# Mutating a nanobody against a Paenibacillaceae luciferase domain-containing protein

The target is a luciferase domain-containing protein from Paenibacillaceae, possibly just one domain of it.

Target sequence: MTERTKPPAWFAEVCAWPGVTTGPHRFGGTEFLVNGKEIGHTHGFSLVDILLPKAVRDEAIARGKASPHHIHPESNWVSVHVTDDAAAAHAVELLRFNYDRLMNKDSARD

Starting nanobody, numbered sequentially rather than by an antibody scheme: QVQLQESGGGLVQAGGSLRLSCAASGSTGIINGMGWYRQAPGKQREFVAISIAGGIGYAGSVKGRFTISRDNAKNTVYLQMNSLEPEDTAVYYCNVLDGLWEYWGQGTQVTVSA

Predicted starting complex, target first:
Amino acid sequence: MTERTKPPAWFAEVCAWPGVTTGPHRFGGTEFLVNGKEIGHTHGFSLVDILLPKAVRDEAIARGKASPHHIHPESNWVSVHVTDDAAAAHAVELLRFNYDRLMNKDSARD
Amino acid sequence: QVQLQESGGGLVQAGGSLRLSCAASGSTGIINGMGWYRQAPGKQREFVAISIAGGIGYAGSVKGRFTISRDNAKNTVYLQMNSLEPEDTAVYYCNVLDGLWEYWGQGTQVTVSA
Repeated sequence: MTERTKPPAWFAEVCAWPGVTTGPHRFGGTEFLVNGKEIGHTHGFSLVDILLPKAVRDEAIARGKASPHHIHPESNWVSVHVTDDAAAAHAVELLRFNYDRLMNKDSARD
Repeated sequence: QVQLQESGGGLVQAGGSLRLSCAASGSTGIINGMGWYRQAPGKQREFVAISIAGGIGYAGSVKGRFTISRDNAKNTVYLQMNSLEPEDTAVYYCNVLDGLWEYWGQGTQVTVSA
């Protein structure tokens, strides 16, 4: 019997960050947004794509926290394949980096 | 509710080929993506390949040897596995994305003997 995957705890955690909203990704999945700007998106609950500054992308890949993007490995997007709790923590950490960066940018403009 | 039927696994000698299939039925919408993960004994499940609206992607360890394809009329995804190595031995899981929902197959065993 095939079972539908329930939303995991890490997904609920990100949704609960102050200022985070969600919207549908064009071809399925969920975009996480802060003031209309994407911090990352999912395809299901086992694949998270995150756009990072090049230096942060390179370090995340070198440290094993993320993989090159599943389709565009040369881009500044990374993929986190959430197959265990450690990978989930890495996805949350990288999403938090973008969240903090966007929140600091918005604060600086005040 | 979506039902997944995986097939095509088995025992094969190193250098050989297998073709896995996963047919999805019962979808109430458009299936957005279909892919494959695998899990060897004592290891964590790892990404193999995905076919989604943005394109096709592969894990580095299988690129050039494995080919993912889809028959959208049958809602079926395939994994053609060539040049198999003992390290490819694992249970292979179909992963299907139907709208916001994610589904996993029960897995099919692939065993590659030296």

All structures and effects on binding below are computed predictions, presumably reasonable guesses, but not measurements.

## 1. G33L

The binder's Gly33, in CDR1, makes no steady contact with the target. What happens when it becomes leucine?

Prediction: The modelled interface improves. Leu33 packs against the target's His43, probably filling space that glycine leaves empty, and the binder's Tyr37 and Leu97 gain packing on target His81 and Gly44. G33L is carried forward.

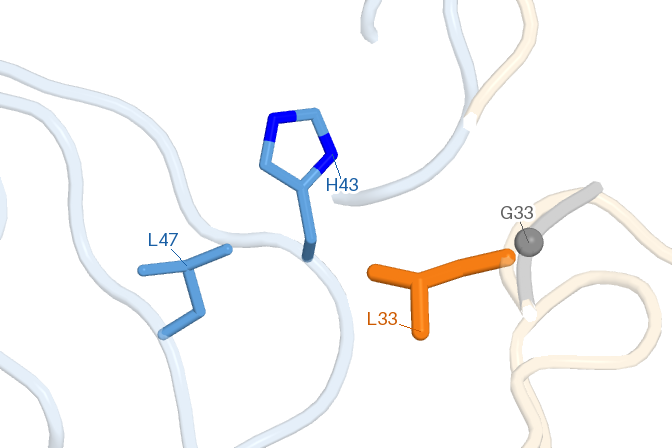
G33L near His43 and Leu47, with the old side chain gray, the new one orange and target residues blue. Each close-up shows one of several predicted models, with close polar atoms joined by dashes; only those that persist from model to model count as bonds in the text.

## 2. G55P

In the binder's CDR2, Gly55 only grazes the target's Ile71. How does proline fare here?

Prediction: The variant is expected to be a much weaker binder and is dropped. Pro55 packs on Ile71, but the binder's Glu102 loses its packing on target Gly44. Proline's ring may forbid a backbone shape the loop needs.

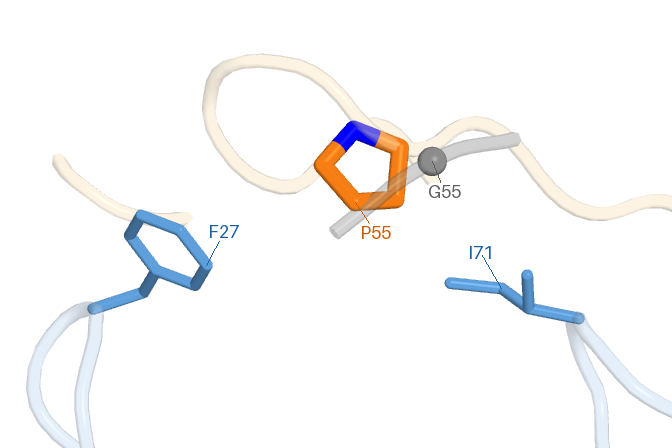
G55P with target Phe27 and Ile71.

## 3. I52R

The binder's Ile52, in CDR2, rests against target Phe27 and His43. What does a long, charged arginine do in its place?

Prediction: Predicted affinity increases. Arg52 keeps the His43 contact, trades Phe27 for Ile71 and hydrogen-bonds to target His70. It probably suits this spot because its stem can pack while its tip reaches a polar partner. I52R joins G33L in the best design so far.

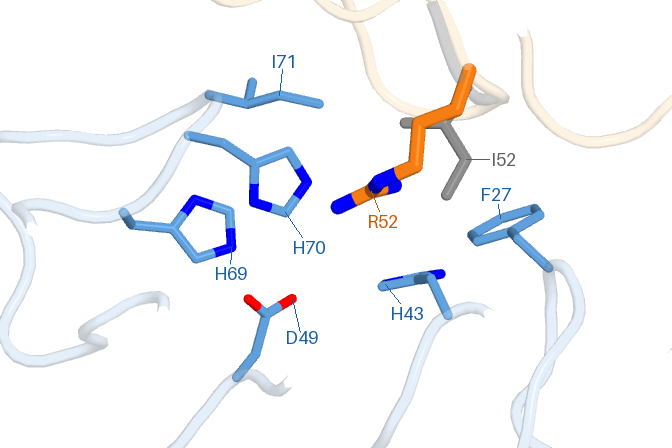
I52R among target Phe27, His43, Asp49, His69, His70 and Ile71.

## 4. L33W

The binder's Leu33 lies against target His43. How does the much larger tryptophan compare?

Prediction: The modelled interface deteriorates, so leucine stays. Trp33 touches target Leu47 and His70 as well as His43, yet the binder's Gln3 and Tyr103 lose hydrogen bonds to target Thr2 and Arg4. The bulky ring may shift how the nanobody sits.

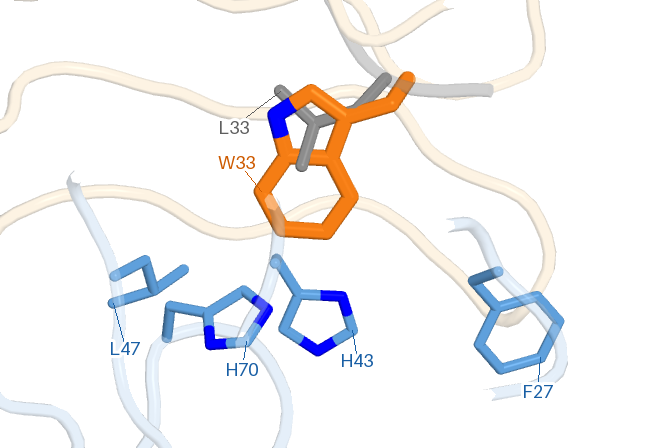
L33W with target Phe27, His43, Leu47 and His70.

## 5. Y58R

Tyr58, in the binder's CDR2, just brushes target His70. What follows from putting arginine there?

Prediction: A large predicted loss follows, and Tyr58 is kept. Arg58 packs on target His70, Ile71 and Pro73, while the binder's Leu97 moves from target Gly44 to Gly28. The added contacts do not explain the loss, though the shift hints at a less favorable fit.

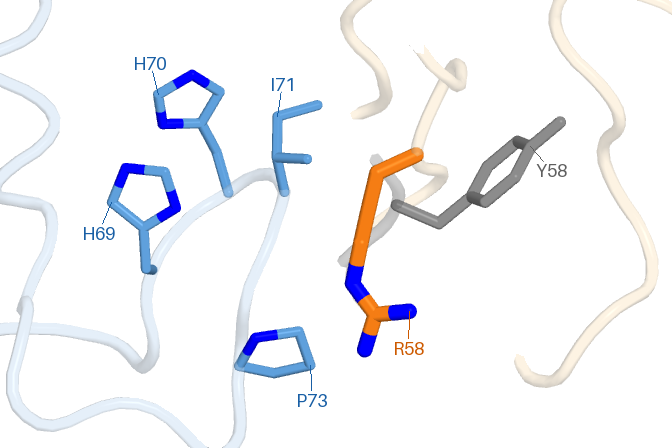
Y58R beside target His69, His70, Ile71 and Pro73.

## 6. Y103F

The binder's Tyr103, in CDR3, packs on target Thr2 and Arg4 and hydrogen-bonds to Arg4. Does removing its hydroxyl matter?

Prediction: Predicted affinity is about the same, and the mutation is not adopted. Phe103 lacks the hydrogen bond but packs on target Thr2, Glu3 and Arg4, suggesting that the ring matters more than the hydroxyl.

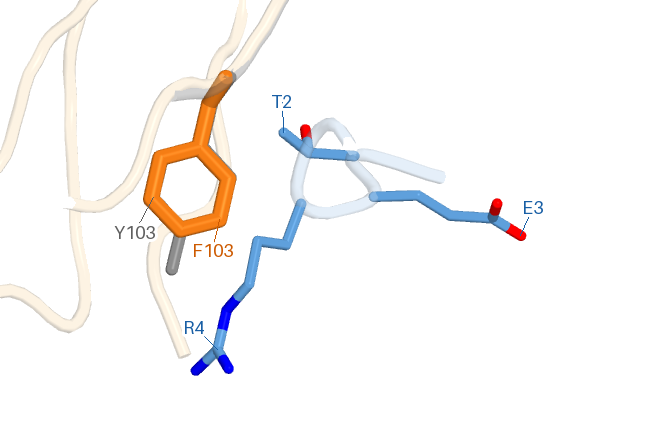
Y103F against target Thr2, Glu3 and Arg4.

## 7. Y58E

The binder's Tyr58 still has only its light contact with target His70. What about a negatively charged glutamate?

Prediction: Predicted affinity decreases, and tyrosine remains. Glu58 hardly reaches target Ile71, and the binder's Phe47 and Leu97 lose their packing on target His70 and Gly44. Since both charges fare worse, the tyrosine ring may help support the binding surface.

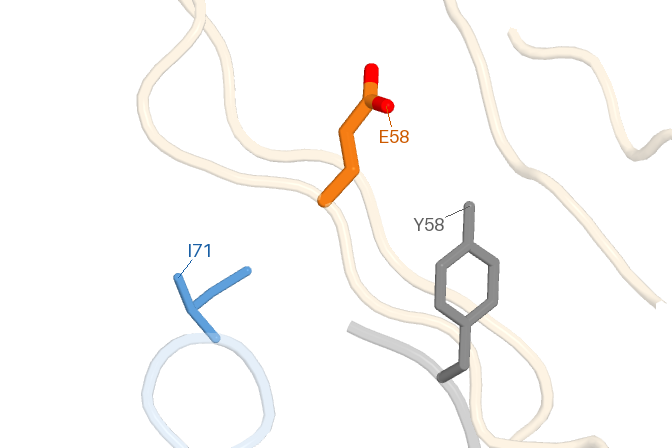
Y58E near target Ile71, with the old binder laid onto the new pose.

## 8. W101N and E102A

In the binder's CDR3, Trp101 packs on target Arg4. Glu102 pairs its backbone with target Thr5 and hydrogen-bonds to Ser46 and the backbone of Phe45. What if they become asparagine and alanine?

Prediction: This variant is expected to be a far weaker binder and is discarded. It has no reliable modelled pose, so its contacts cannot be read. Losing a large ring and a hydrogen-bonding carboxylate plausibly removes an anchor, but neither mutation can be blamed individually.

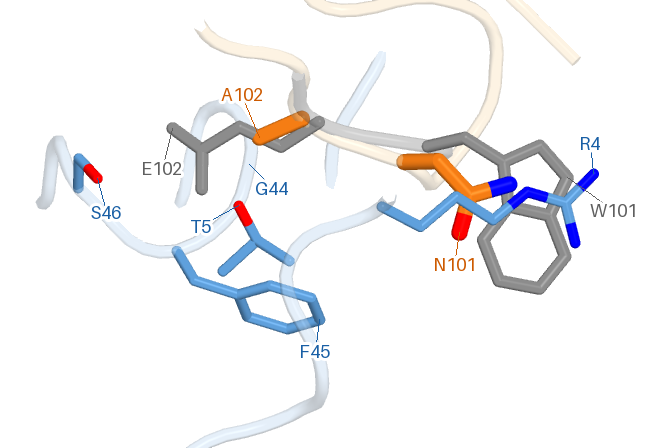
W101N and E102A laid onto the earlier design's pose, with target Arg4, Thr5, Gly44, Phe45 and Ser46.

## 9. G57S

The binder's Gly57, in CDR2, skims target His70 and Ile71. What difference does a small polar serine make?

Prediction: The modelled interface deteriorates sharply, so glycine stays. Ser57 packs on His70 and hydrogen-bonds to its backbone, but the binder's framework residues Tyr37, Arg45 and Phe47 lose packing on target His81, Thr83 and His70, respectively. Even a small side chain may lever the framework away.

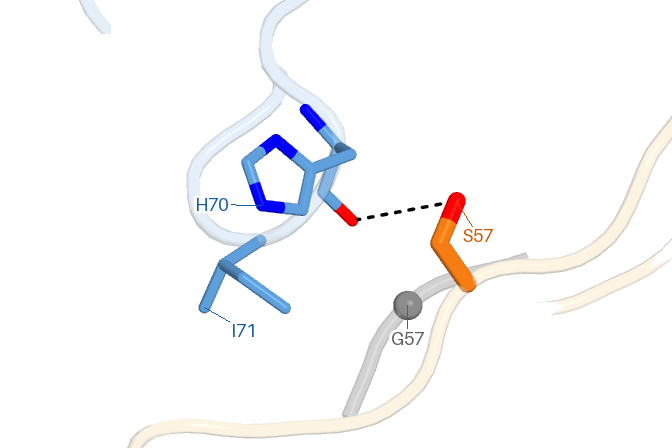
G57S next to target His70 and Ile71.

## 10. G54R

Gly54, also in the binder's CDR2, makes glancing contact with target Ile71 and His72. How does it respond to becoming arginine?

Prediction: The modelled interface is about as good as before, and the mutation is left out. Arg54 packs on target Phe27. This position seems to have room for a side chain, though arginine brings no clear benefit.

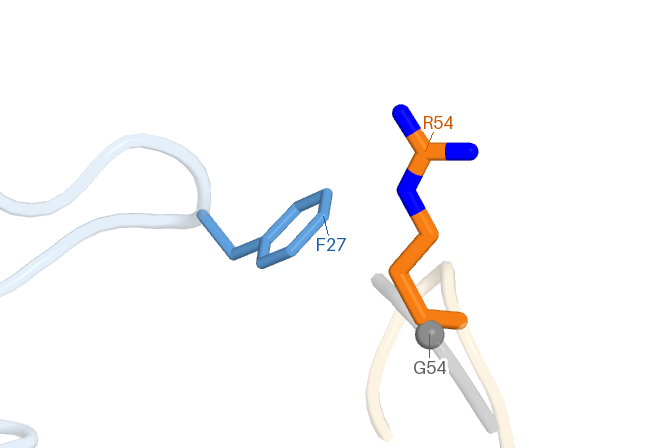
G54R with target Phe27.

## 11. N95V and L100E

In the binder's CDR3, Asn95 has no steady target contact and Leu100 grazes target Gly29. What comes of changing them to valine and glutamate?

Prediction: The pair brings a predicted gain, and both mutations enter the best design so far. Val95 still has no steady contact, Glu100 only brushes target Phe45, and the hydrogen bonds from binder Gln3 and Tyr103 to target Thr2 and Arg4 disappear. The contacts do not explain the gain. Valine might steady the base of the loop, or glutamate suit an exposed position, but the two effects cannot be separated.

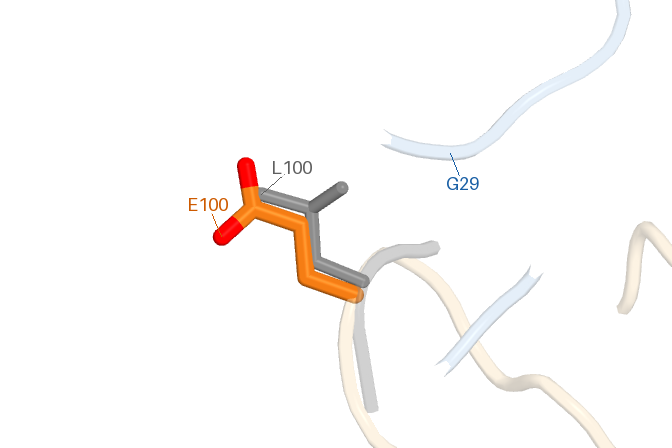
L100E near target Gly29.

## 12. L33I

The binder's Leu33 continues to pack on target His43. Does swapping it for its isomer, isoleucine, change anything?

Prediction: Predicted affinity decreases, and Leu33 is retained. Ile33 also packs on His43, so the contacts offer little explanation. Isoleucine branches closer to the backbone, and together with the glycine and tryptophan results this suggests that shape matters as well as size.

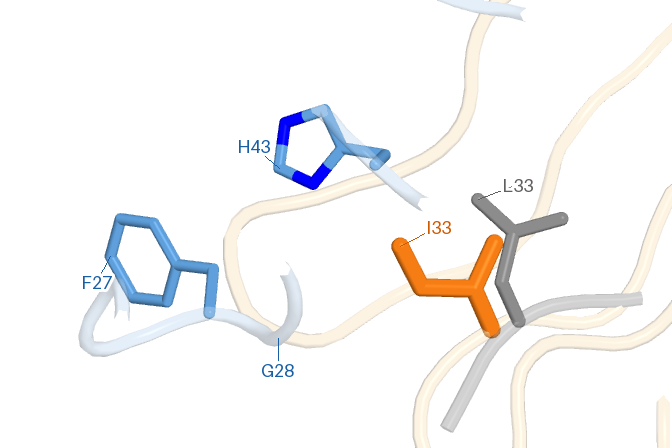
L33I with target Phe27, Gly28 and His43.

## 13. R52N and I56T

In the binder's CDR2, Arg52 packs on target His43 and Ile71 and hydrogen-bonds to His70, while Ile56 lightly touches Ile71. How do asparagine and threonine perform in their places?

Prediction: The result is a large predicted loss, and neither is kept. Both new residues make only faint contacts. Asparagine is probably too short to do arginine's work, although Thr56 may share the responsibility.

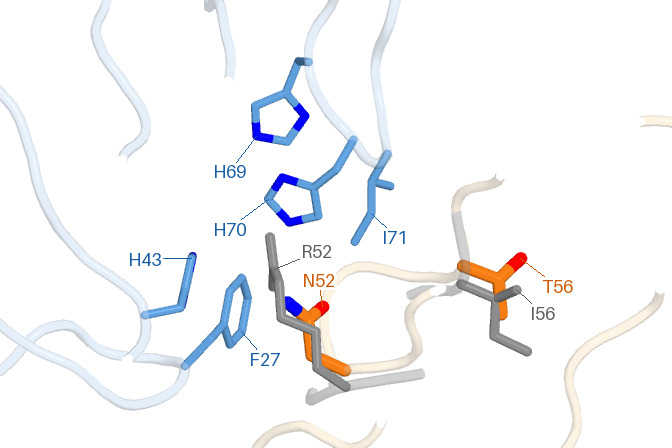
R52N and I56T with target Phe27, His43, His69, His70 and Ile71.

## 14. A53G

The binder's Ala53, in CDR2, sits against target Phe27. What is the effect of removing its methyl group?

Prediction: Predicted affinity hardly changes, and alanine stays. Gly53 has only a marginal contact with Phe27, which suggests that this bit of packing contributes little.

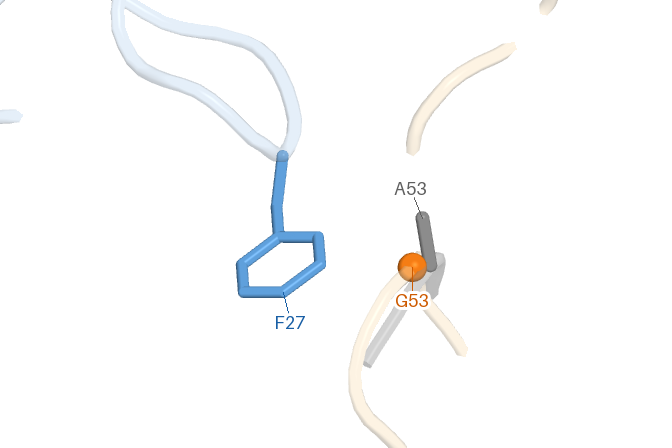
A53G beside target Phe27.

## 15. G55L and Y103Q

The binder's Gly55 grazes target Ile71, and its Tyr103 packs on target Thr2 and Arg4. What happens with leucine at 55 and glutamine at 103?

Prediction: Predicted affinity decreases steeply, and the variant is set aside. Leu55 packs on Ile71, but Gln103 makes no steady contact. The binder's Leu4 also loses its packing on target Thr2, and Glu102 loses hydrogen bonds to target Thr5. Removing the ring may loosen the hold on the target's N-terminus, but position 55 could also contribute, given the proline result.

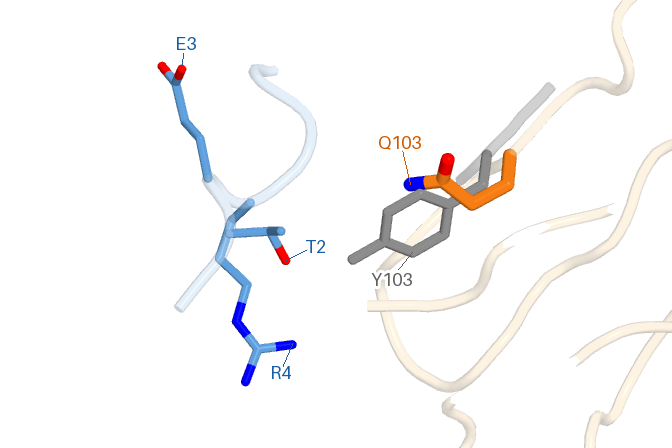
Y103Q with target Thr2, Glu3 and Arg4.

## 16. I56L and G57T

The binder's Ile56 brushes target Ile71, and Gly57 skims both His70 and Ile71. Where do leucine and threonine at these positions lead?

Prediction: The variant is expected to be a much weaker binder and is not carried forward. Leu56 scarcely touches His70, while Thr57 packs on it. The same three framework contacts vanish as with G57S, which points toward position 57, though Leu56 is never tested alone.

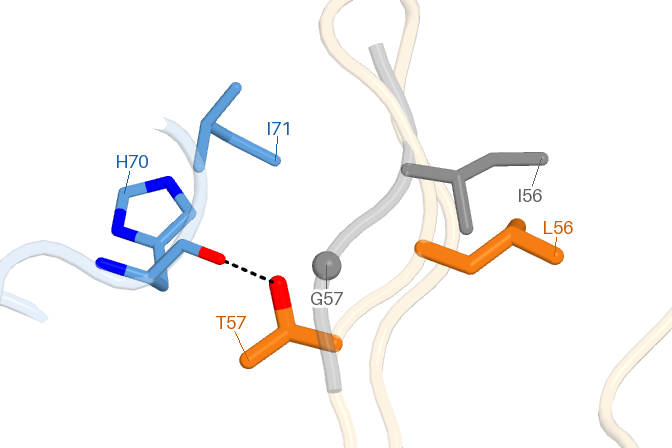
I56L and G57T next to target His70 and Ile71.

## What this target wants from a binder

The best design overall is variant 11, carrying G33L, I52R, N95V and L100E. Its modelled interface is confident, and it is expected to be a much stronger binder than the starting nanobody.

Final sequence: QVQLQESGGGLVQAGGSLRLSCAASGSTGIINLMGWYRQAPGKQREFVAISRAGGIGYAGSVKGRFTISRDNAKNTVYLQMNSLEPEDTAVYYCVVLDGEWEYWGQGTQVTVSA

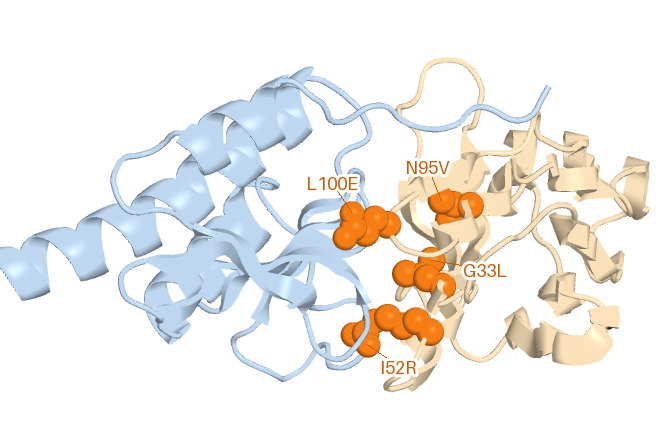
The final complex, with the target pale blue, the binder pale orange and side chains that differ from the start as orange spheres.

At the center of the site, the predictions favor leucine at binder position 33, against target His43, and arginine at 52, spanning target His43, His70 and Ile71. Along the target's N-terminus, they favor keeping Trp101 and Glu102 together, the first for packing on target Arg4 and the second for hydrogen bonds to target Thr5, Phe45 and Ser46. An aromatic ring, tyrosine or phenylalanine, suits binder position 103.

The predictions also favor preserving the packing of framework residues Tyr37, Arg45 and Phe47 on target His81, Thr83 and His70, and keeping the binder's Val95 and Glu100 as a pair. Binder positions 53 and 54 tolerate the changes tried.

They disfavor tryptophan or isoleucine at binder position 33, either charge in place of Tyr58, and replacing Gly55 or Gly57. Several such mutations add a contact locally and still bring a predicted loss, so a new contact is best judged by what happens to the rest of the interface.